The target was a protein identified as a toxin.

Target sequence: MAVYKLSEQAQAKLIDIYEYSLLNFGERQADAYYMSLHETFERLVQSPSIGRQFHEFRRHQHNQHIIFYEPIDEGIKITLIFHHSENIDAKFR

Starting nanobody (VHH), numbered sequentially along the chain: EVQLVESGGGVVQPGGSLRLSCVASRIILEYGLIAWYRQTPGNQRDWLATIIGETYLRYADSVKGRFTVSRDNAKNTVYLQMNSLRPEDTALYYCRDKIRGYWGQGTLVTVSS

Computed backbone of the complex, before any changes:
Amino acid sequence: MAVYKLSEQAQAKLIDIYEYSLLNFGERQADAYYMSLHETFERLVQSPSIGRQFHEFRRHQHNQHIIFYEPIDEGIKITLIFHHSENIDAKFR
Amino acid sequence: EVQLVESGGGVVQPGGSLRLSCVASRIILEYGLIAWYRQTPGNQRDWLATIIGETYLRYADSVKGRFTVSRDNAKNTVYLQMNSLRPEDTALYYCRDKIRGYWGQGTLVTVSS
């Protein structure tokens, strides 16, 4: 069964996302969004080609965040998660 | 899918301590969303605490300073250390992996003289 793994940067970002959501939108919204991110990770495990090719990564947008991932022997590795902003795409050009 | 089993409940006097355990049937997601709740008859489950990873911990005001959540990844277990117990802490206690898990049967804590 294929699985997803998270880089250290992606793990730290997940915590930041949860805390931001909690402080700004409350616990119900924070929980729901956090769960939806993990559900998206599961979908990417099952169908890695959903994401667009971006250099050696694939990228997939989940609401206000962009998920970068790459194949690994066990499934996929979530390498980076960025908040959608004007500057994210410029950093990879 | 992950099934979590709570244990460690029992009868204790006011001011006492108990440690509850929450053992998973499969590896708990390192960055999953694990929470403890409690319920008294006729009421909804009350949130008590949330843990993400080893560093994000959040507590309800009613238990802050008295209860501590921790985890042991090697044992696939999350703990709730309860100190300075009061009669109003009497309840059925649950843990839940909010991403993968279902509600378990809970473990009963009774605080009485």
């Amino acid at each position: 069964m294929a699985v997803y793994k998270l880089s250290e940067q992606a793990q730290a970002k997940l915590i930041d996302i949860y805390e931001y959501s909690l402080l700004n939108f409350g616990e119900r919204q924070a929980d729901a969004y956090y769960m939806s991110l993990h559900e998206t990770f599961e979908r990417l495990v099952q169908s890695p080609s959903i994401g667009r090719q971006f250099h050696e990564f694939r990228r997939h947008q989940h609401n206000q965040h962009i998920i970068f991932y790459e194949p690994i022997d066990e499934g996929i590795k979530i390498t980076l998660i960025f908040h959608h902003s004007e500057n994210i795409d410029a950093k990879f050009r | 899918e992950v099934q979590l089993v709570e244990s460690g409940g029992g009868v204790v006097q006011p001011g006492g301590s108990l440690r509850l355990s929450c053992v998973a049937s499969r590896i708990i997601l390192e960055y999953g969303l694990i929470a403890w709740y409690r319920q008294t008859p006729g009421n909804q489950r009350d949130w008590l605490a949330t843990i993400i990873g080893e560093t994000y911990l959040r507590y309800a005001d009613s238990v802050k300073g008295r209860f501590t959540v921790s985890r042991d990844n090697a044992k696939n277990t999350v703990y709730l250390q309860m100190n300075s117990l009061r009669p109003e802490d009497t309840a059925l206690y649950y843990c839940r992996d909010k991403i993968r898990g279902y509600w378990g049967q809970g473990t009963l804590v009774t605080v009485s003289s």

All structures and outcomes below were computed, and none was tested experimentally.

The first mutant carried Y56R in CDR2, replacing a tyrosine that lay against the target's I15, Y18 and E19. The result was a large predicted loss, with no reliable binding pose. Arginine might have paired with E19, but it probably could not replace a flat ring on this largely hydrophobic stretch of helix.

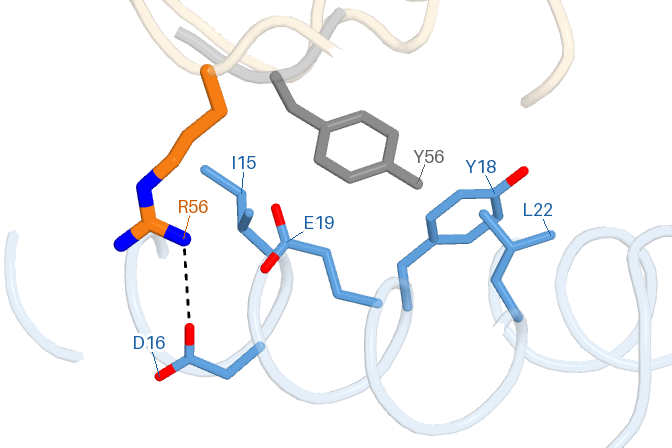
Y56R is shown beside the target's I15, D16, Y18, E19 and L22, with the old side chain gray, the new one orange and target residues blue. Dashes in these pictures mark polar contacts in a single prediction; the text counts only contacts that most of the models share.

G32S in CDR1 was combined with T50H in CDR2. The glycine had only grazed the target's Y34, and the threonine had made no consistent contact. The pair ranked far lower and could not be placed with confidence. Either larger residue may have crowded its surroundings, but their effects could not be separated.

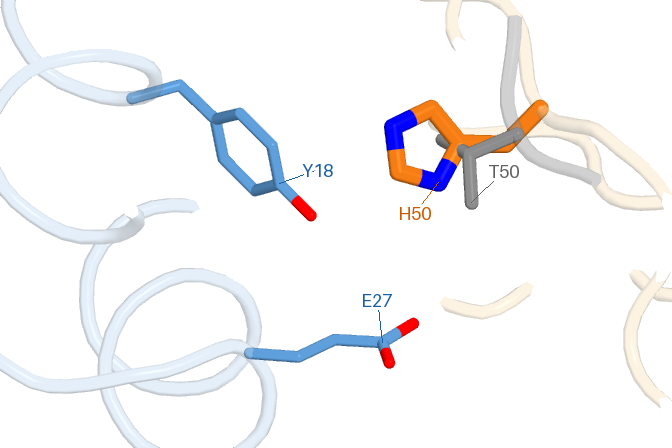
T50H is shown with the target's Y18 and E27.

In CDR3, K98L replaced a lysine that formed salt bridges with the target's E27 and D31. The calculation strongly disfavored it and found no dependable pose. Leucine offers nothing to two carboxylates, so the positive charge was probably an anchor of the interface.

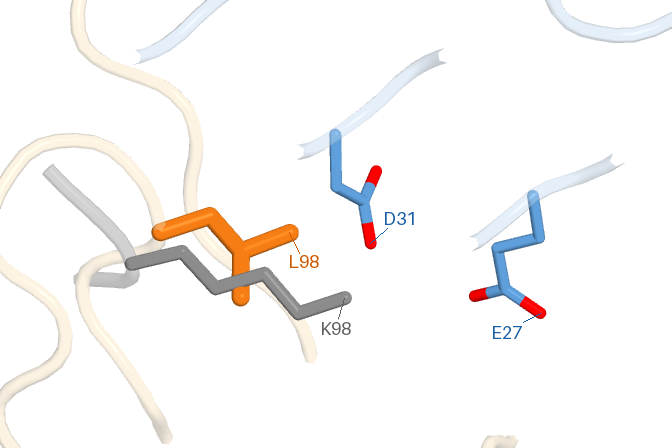
K98L is shown with the target's E27 and D31.

L33I altered a CDR1 leucine that rested on the target's Y18, D31 and Y34. This mutant ranked lower. Isoleucine kept both tyrosine contacts but lost D31, although the binder's Y31 gained a hydrogen bond to the backbone of target L6. Branching closer to the main chain apparently fitted this space less well.

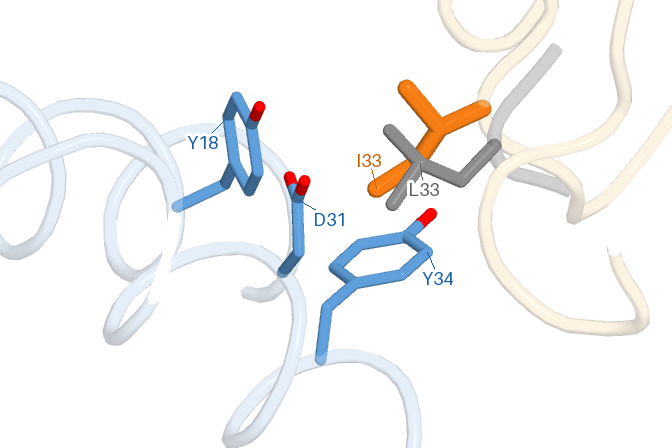
L33I is shown with the target's Y18, D31 and Y34.

L33M and Y56L together changed the leucine on target Y18, D31 and Y34 and the tyrosine on target I15, Y18 and E19. They produced a predicted loss. Methionine retained only Y34, and the new leucine no longer reached I15. The binder's R58 gained contacts with target Y18 and E27, while its K98 lost the salt bridge to E27. Thinner packing at either mutated position could have been responsible.

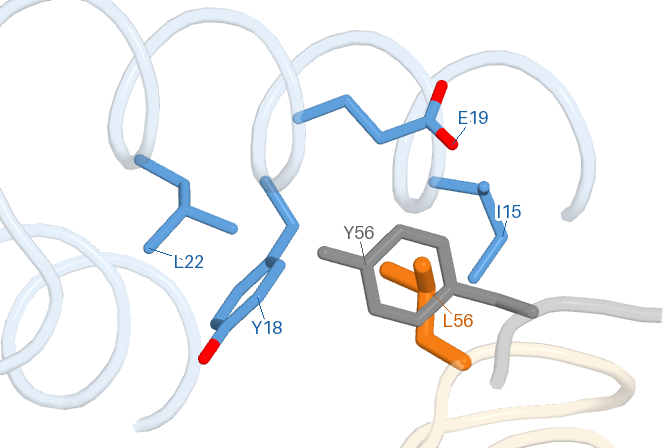
Y56L is shown with the target's I15, Y18, E19 and L22.

Y31Q replaced a CDR1 tyrosine that touched and hydrogen-bonded to the target's Q11 and made a backbone hydrogen bond with its Y34. The mutation was disfavored. Glutamine instead lay against target Y4 and bonded to its backbone, which seemingly did not compensate for the ring and its contacts. The starting design remained the incumbent.

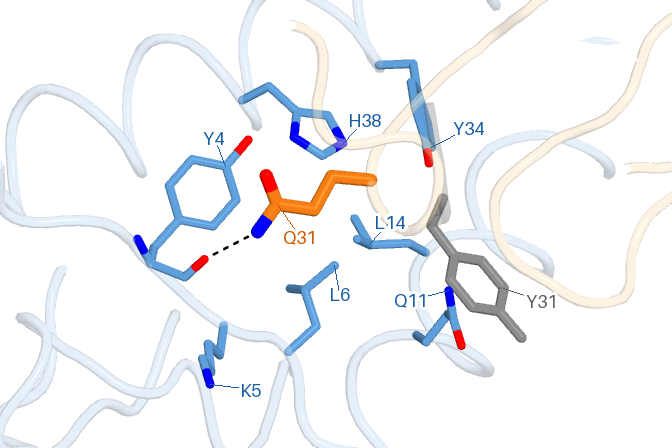
Y31Q is shown with the target's Y4, K5, L6, Q11, L14, Y34 and H38.

G53F added a ring at a CDR2 position that had made no lasting contact with the target. It brought a predicted gain and became the incumbent. Phenylalanine settled against the target's L6, Q11, L14 and I15, probably covering a mostly hydrophobic patch between strand and helix that glycine had left vacant.

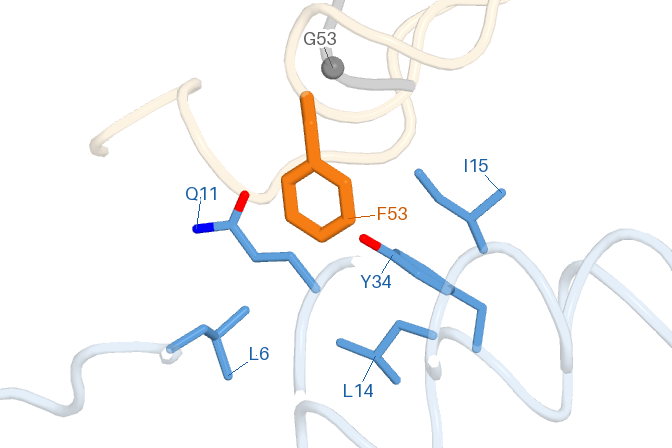
G53F is shown with the target's L6, Q11, L14, I15 and Y34.

The next mutant paired Y56E, at the tyrosine on target I15, Y18 and E19, with R100L, at a CDR3 arginine that formed a salt bridge with target E42. It ranked far below the incumbent and had no trustworthy pose. Removing the ring, placing a negative charge near E19 and losing the ion pair could each have contributed.

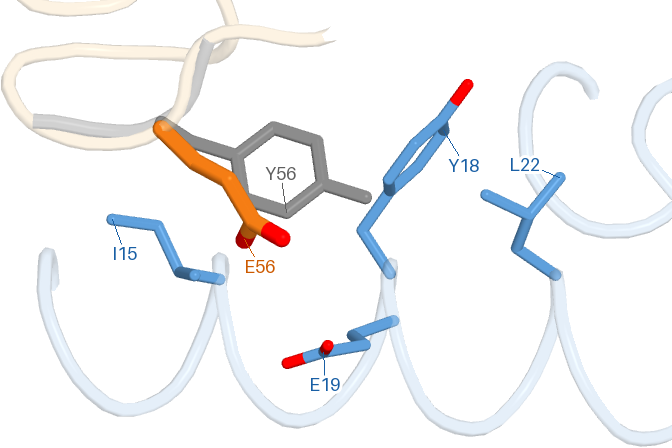
Y56E, overlaid on the earlier design's pose, is shown with the target's I15, Y18, E19 and L22.

F53Y added a hydroxyl to the ring that contacted the target's L6, Q11, L14 and I15. A predicted loss followed. Tyrosine formed a hydrogen bond with target Y34 and kept Q11 and I15, but lost both leucines. The polar tip probably kept the ring from the most hydrophobic part of the patch.

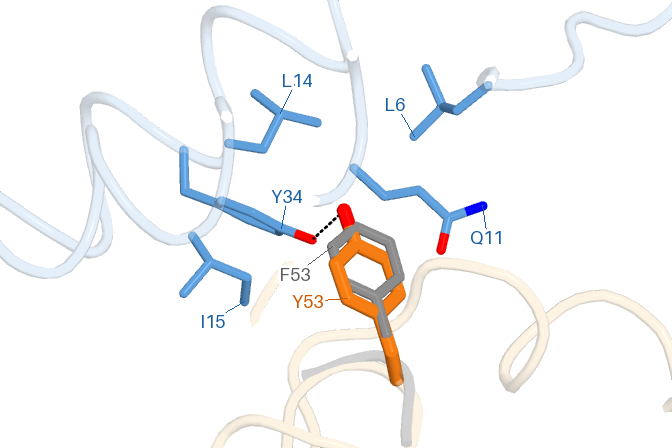
F53Y is shown with the target's L6, Q11, L14, I15 and Y34.

F53S changed the same phenylalanine and was accompanied by I99L, at a CDR3 isoleucine touching the target's Y34, M35 and H38. The calculation disfavored the combination. Serine only brushed target Q11 and I15, whereas leucine kept all three of its predecessor's partners, and the binder's Y31 gained contact with Q11. The vacated patch was the likelier cause, although this mutant did not isolate it.

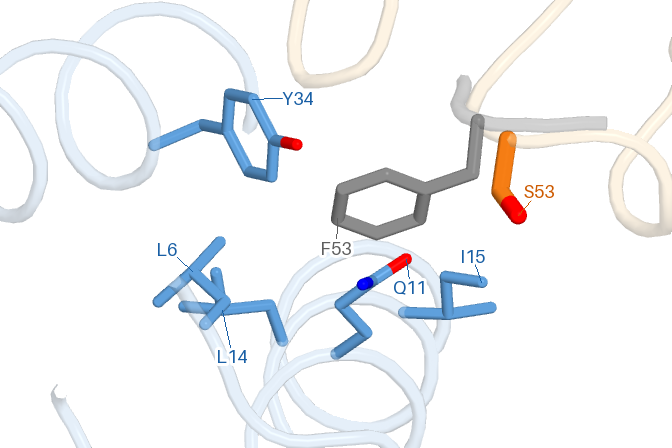
F53S is shown with the target's L6, Q11, L14, I15 and Y34.

T50S and R100K were introduced together, at the threonine without a regular target contact and the arginine paired with target E42. The mutant ranked higher and replaced the incumbent, carrying both mutations forward. Serine likewise stayed clear of the target, and lysine preserved the salt bridge. The contacts therefore did not explain the gain, and neither mutation could be credited alone.

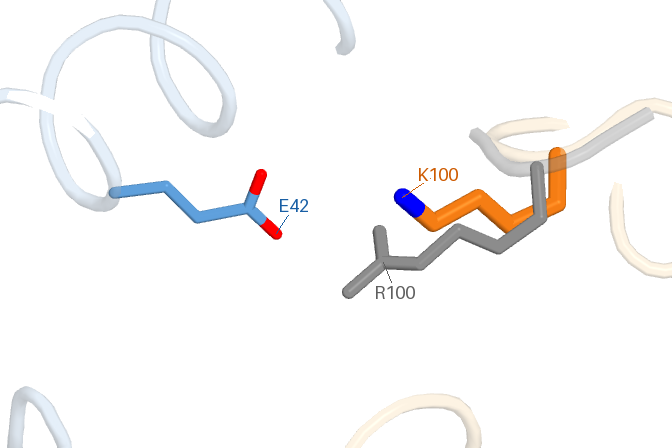
R100K is shown with the target's E42.

I52W enlarged a CDR2 residue that sat against the target's Y18 and Y34. It was disfavored. Tryptophan kept both partners, reached L14 and I15, and hydrogen-bonded to Y34. Elsewhere, the binder's Y37 formed a hydrogen bond with target E27, and its Y56 and R58 made polar contacts with E19. However, Y56 left target Y18 and R58 left target L22, suggesting that the bulky indole displaced neighboring packing worth more than the added bonds.

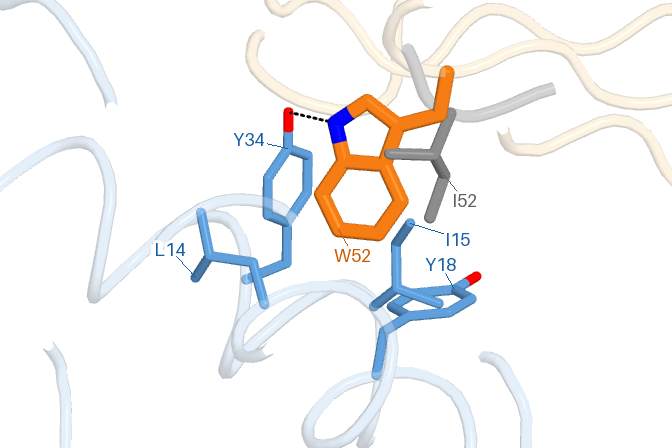
I52W is shown with the target's L14, I15, Y18 and Y34.

F53G restored the original glycine in place of the ring on target L6, Q11, L14 and I15. The reversion ranked lower. Only a marginal contact with Q11 remained, supporting the inference that filling this patch still mattered after the changes at binder positions 50 and 100.

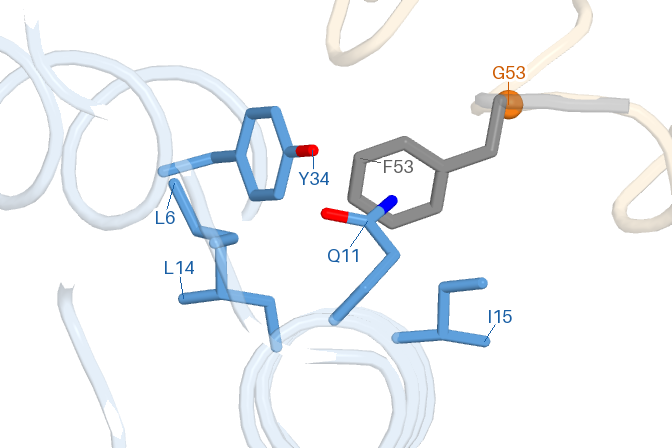
F53G is shown with the target's L6, Q11, L14, I15 and Y34.

I99L was then made alone, at an isoleucine that in this incumbent touched the target's Y34 and M35. The calculation favored it, and it became the incumbent. Leucine kept both contacts and added H38, perhaps because its more distant branch point extended its reach along the helix. This also pointed to F53S as the source of the loss in the earlier double mutant.

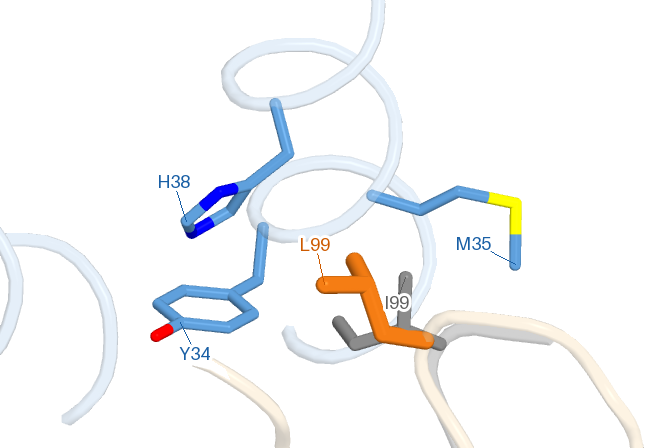
I99L is shown with the target's Y34, M35 and H38.

L57T changed a CDR2 leucine that had no persistent target contact. The ranking was essentially unchanged, and the mutation was not retained. Threonine also stayed away from the target, consistent with a position that contributed little to the interface.

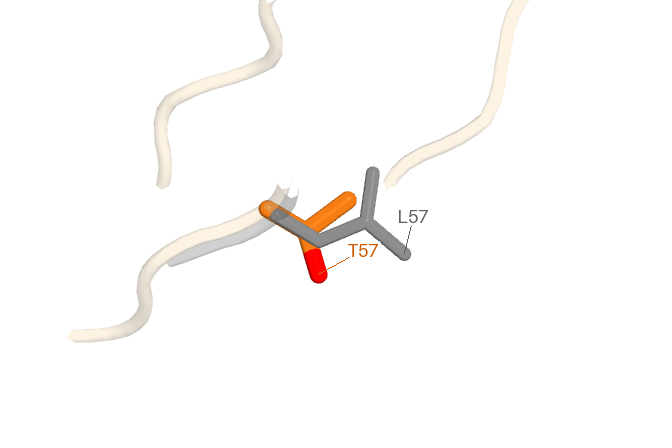
L57T is shown, with no target residue near enough to be drawn.

Y31I was combined with Y56F. By then the binder's Y31 lay against target Y4, K5, L6 and H38, with hydrogen bonds to the L6 backbone and, through its own backbone, to Y34. Its Y56 still covered target I15, Y18 and E19. The predicted loss was large. Isoleucine retained only Y4 and H38 and neither hydrogen bond, whereas phenylalanine kept all three partners. The binder's R58 also lost a salt bridge with target E27. Position 31 was the more plausible cause, but a role for the Y56 hydroxyl could not be excluded.

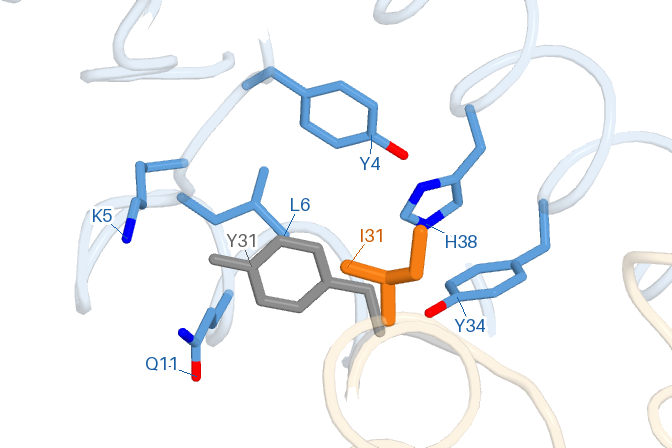
Y31I is shown with the target's Y4, K5, L6, Q11, Y34 and H38.

The best design overall carried T50S, G53F, I99L and R100K. It ranked far higher than the starting nanobody, and its interface was predicted with confidence.

Final sequence: EVQLVESGGGVVQPGGSLRLSCVASRIILEYGLIAWYRQTPGNQRDWLASIIFETYLRYADSVKGRFTVSRDNAKNTVYLQMNSLRPEDTALYYCRDKLKGYWGQGTLVTVSS

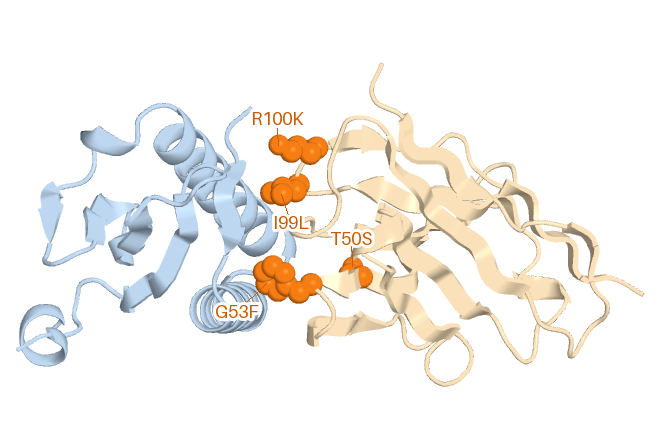
The final complex is shown with the target pale blue, the binder pale orange and the side chains that differ from the start as orange spheres.

Against this target, the predictions favored close-fitting nonpolar and aromatic side chains, supported by positive charge. Binder position 53 did best with phenylalanine on the target's L6, Q11, L14 and I15. Leucine at 33 and isoleucine at 52 suited the target's Y18 and Y34, and leucine at 99 suited its Y34, M35 and H38. Tyrosine was preferred at 31, against the target's N-terminal strand, and at 56, over its I15, Y18 and E19. The target's acidic E27 and D31 called for lysine at 98, with the binder's R58 also reaching E27 and resting on L22. A basic residue at 100 could pair with target E42, although this was not among the final design's main contacts.

The predictions argued against shrinking the side chain at binder position 53 or giving it a hydroxyl, placing tryptophan at 52, substituting the leucine at 33, replacing either interface tyrosine, and removing the charge at 98. Additional hydrogen bonds were not favored when they came at the expense of established packing.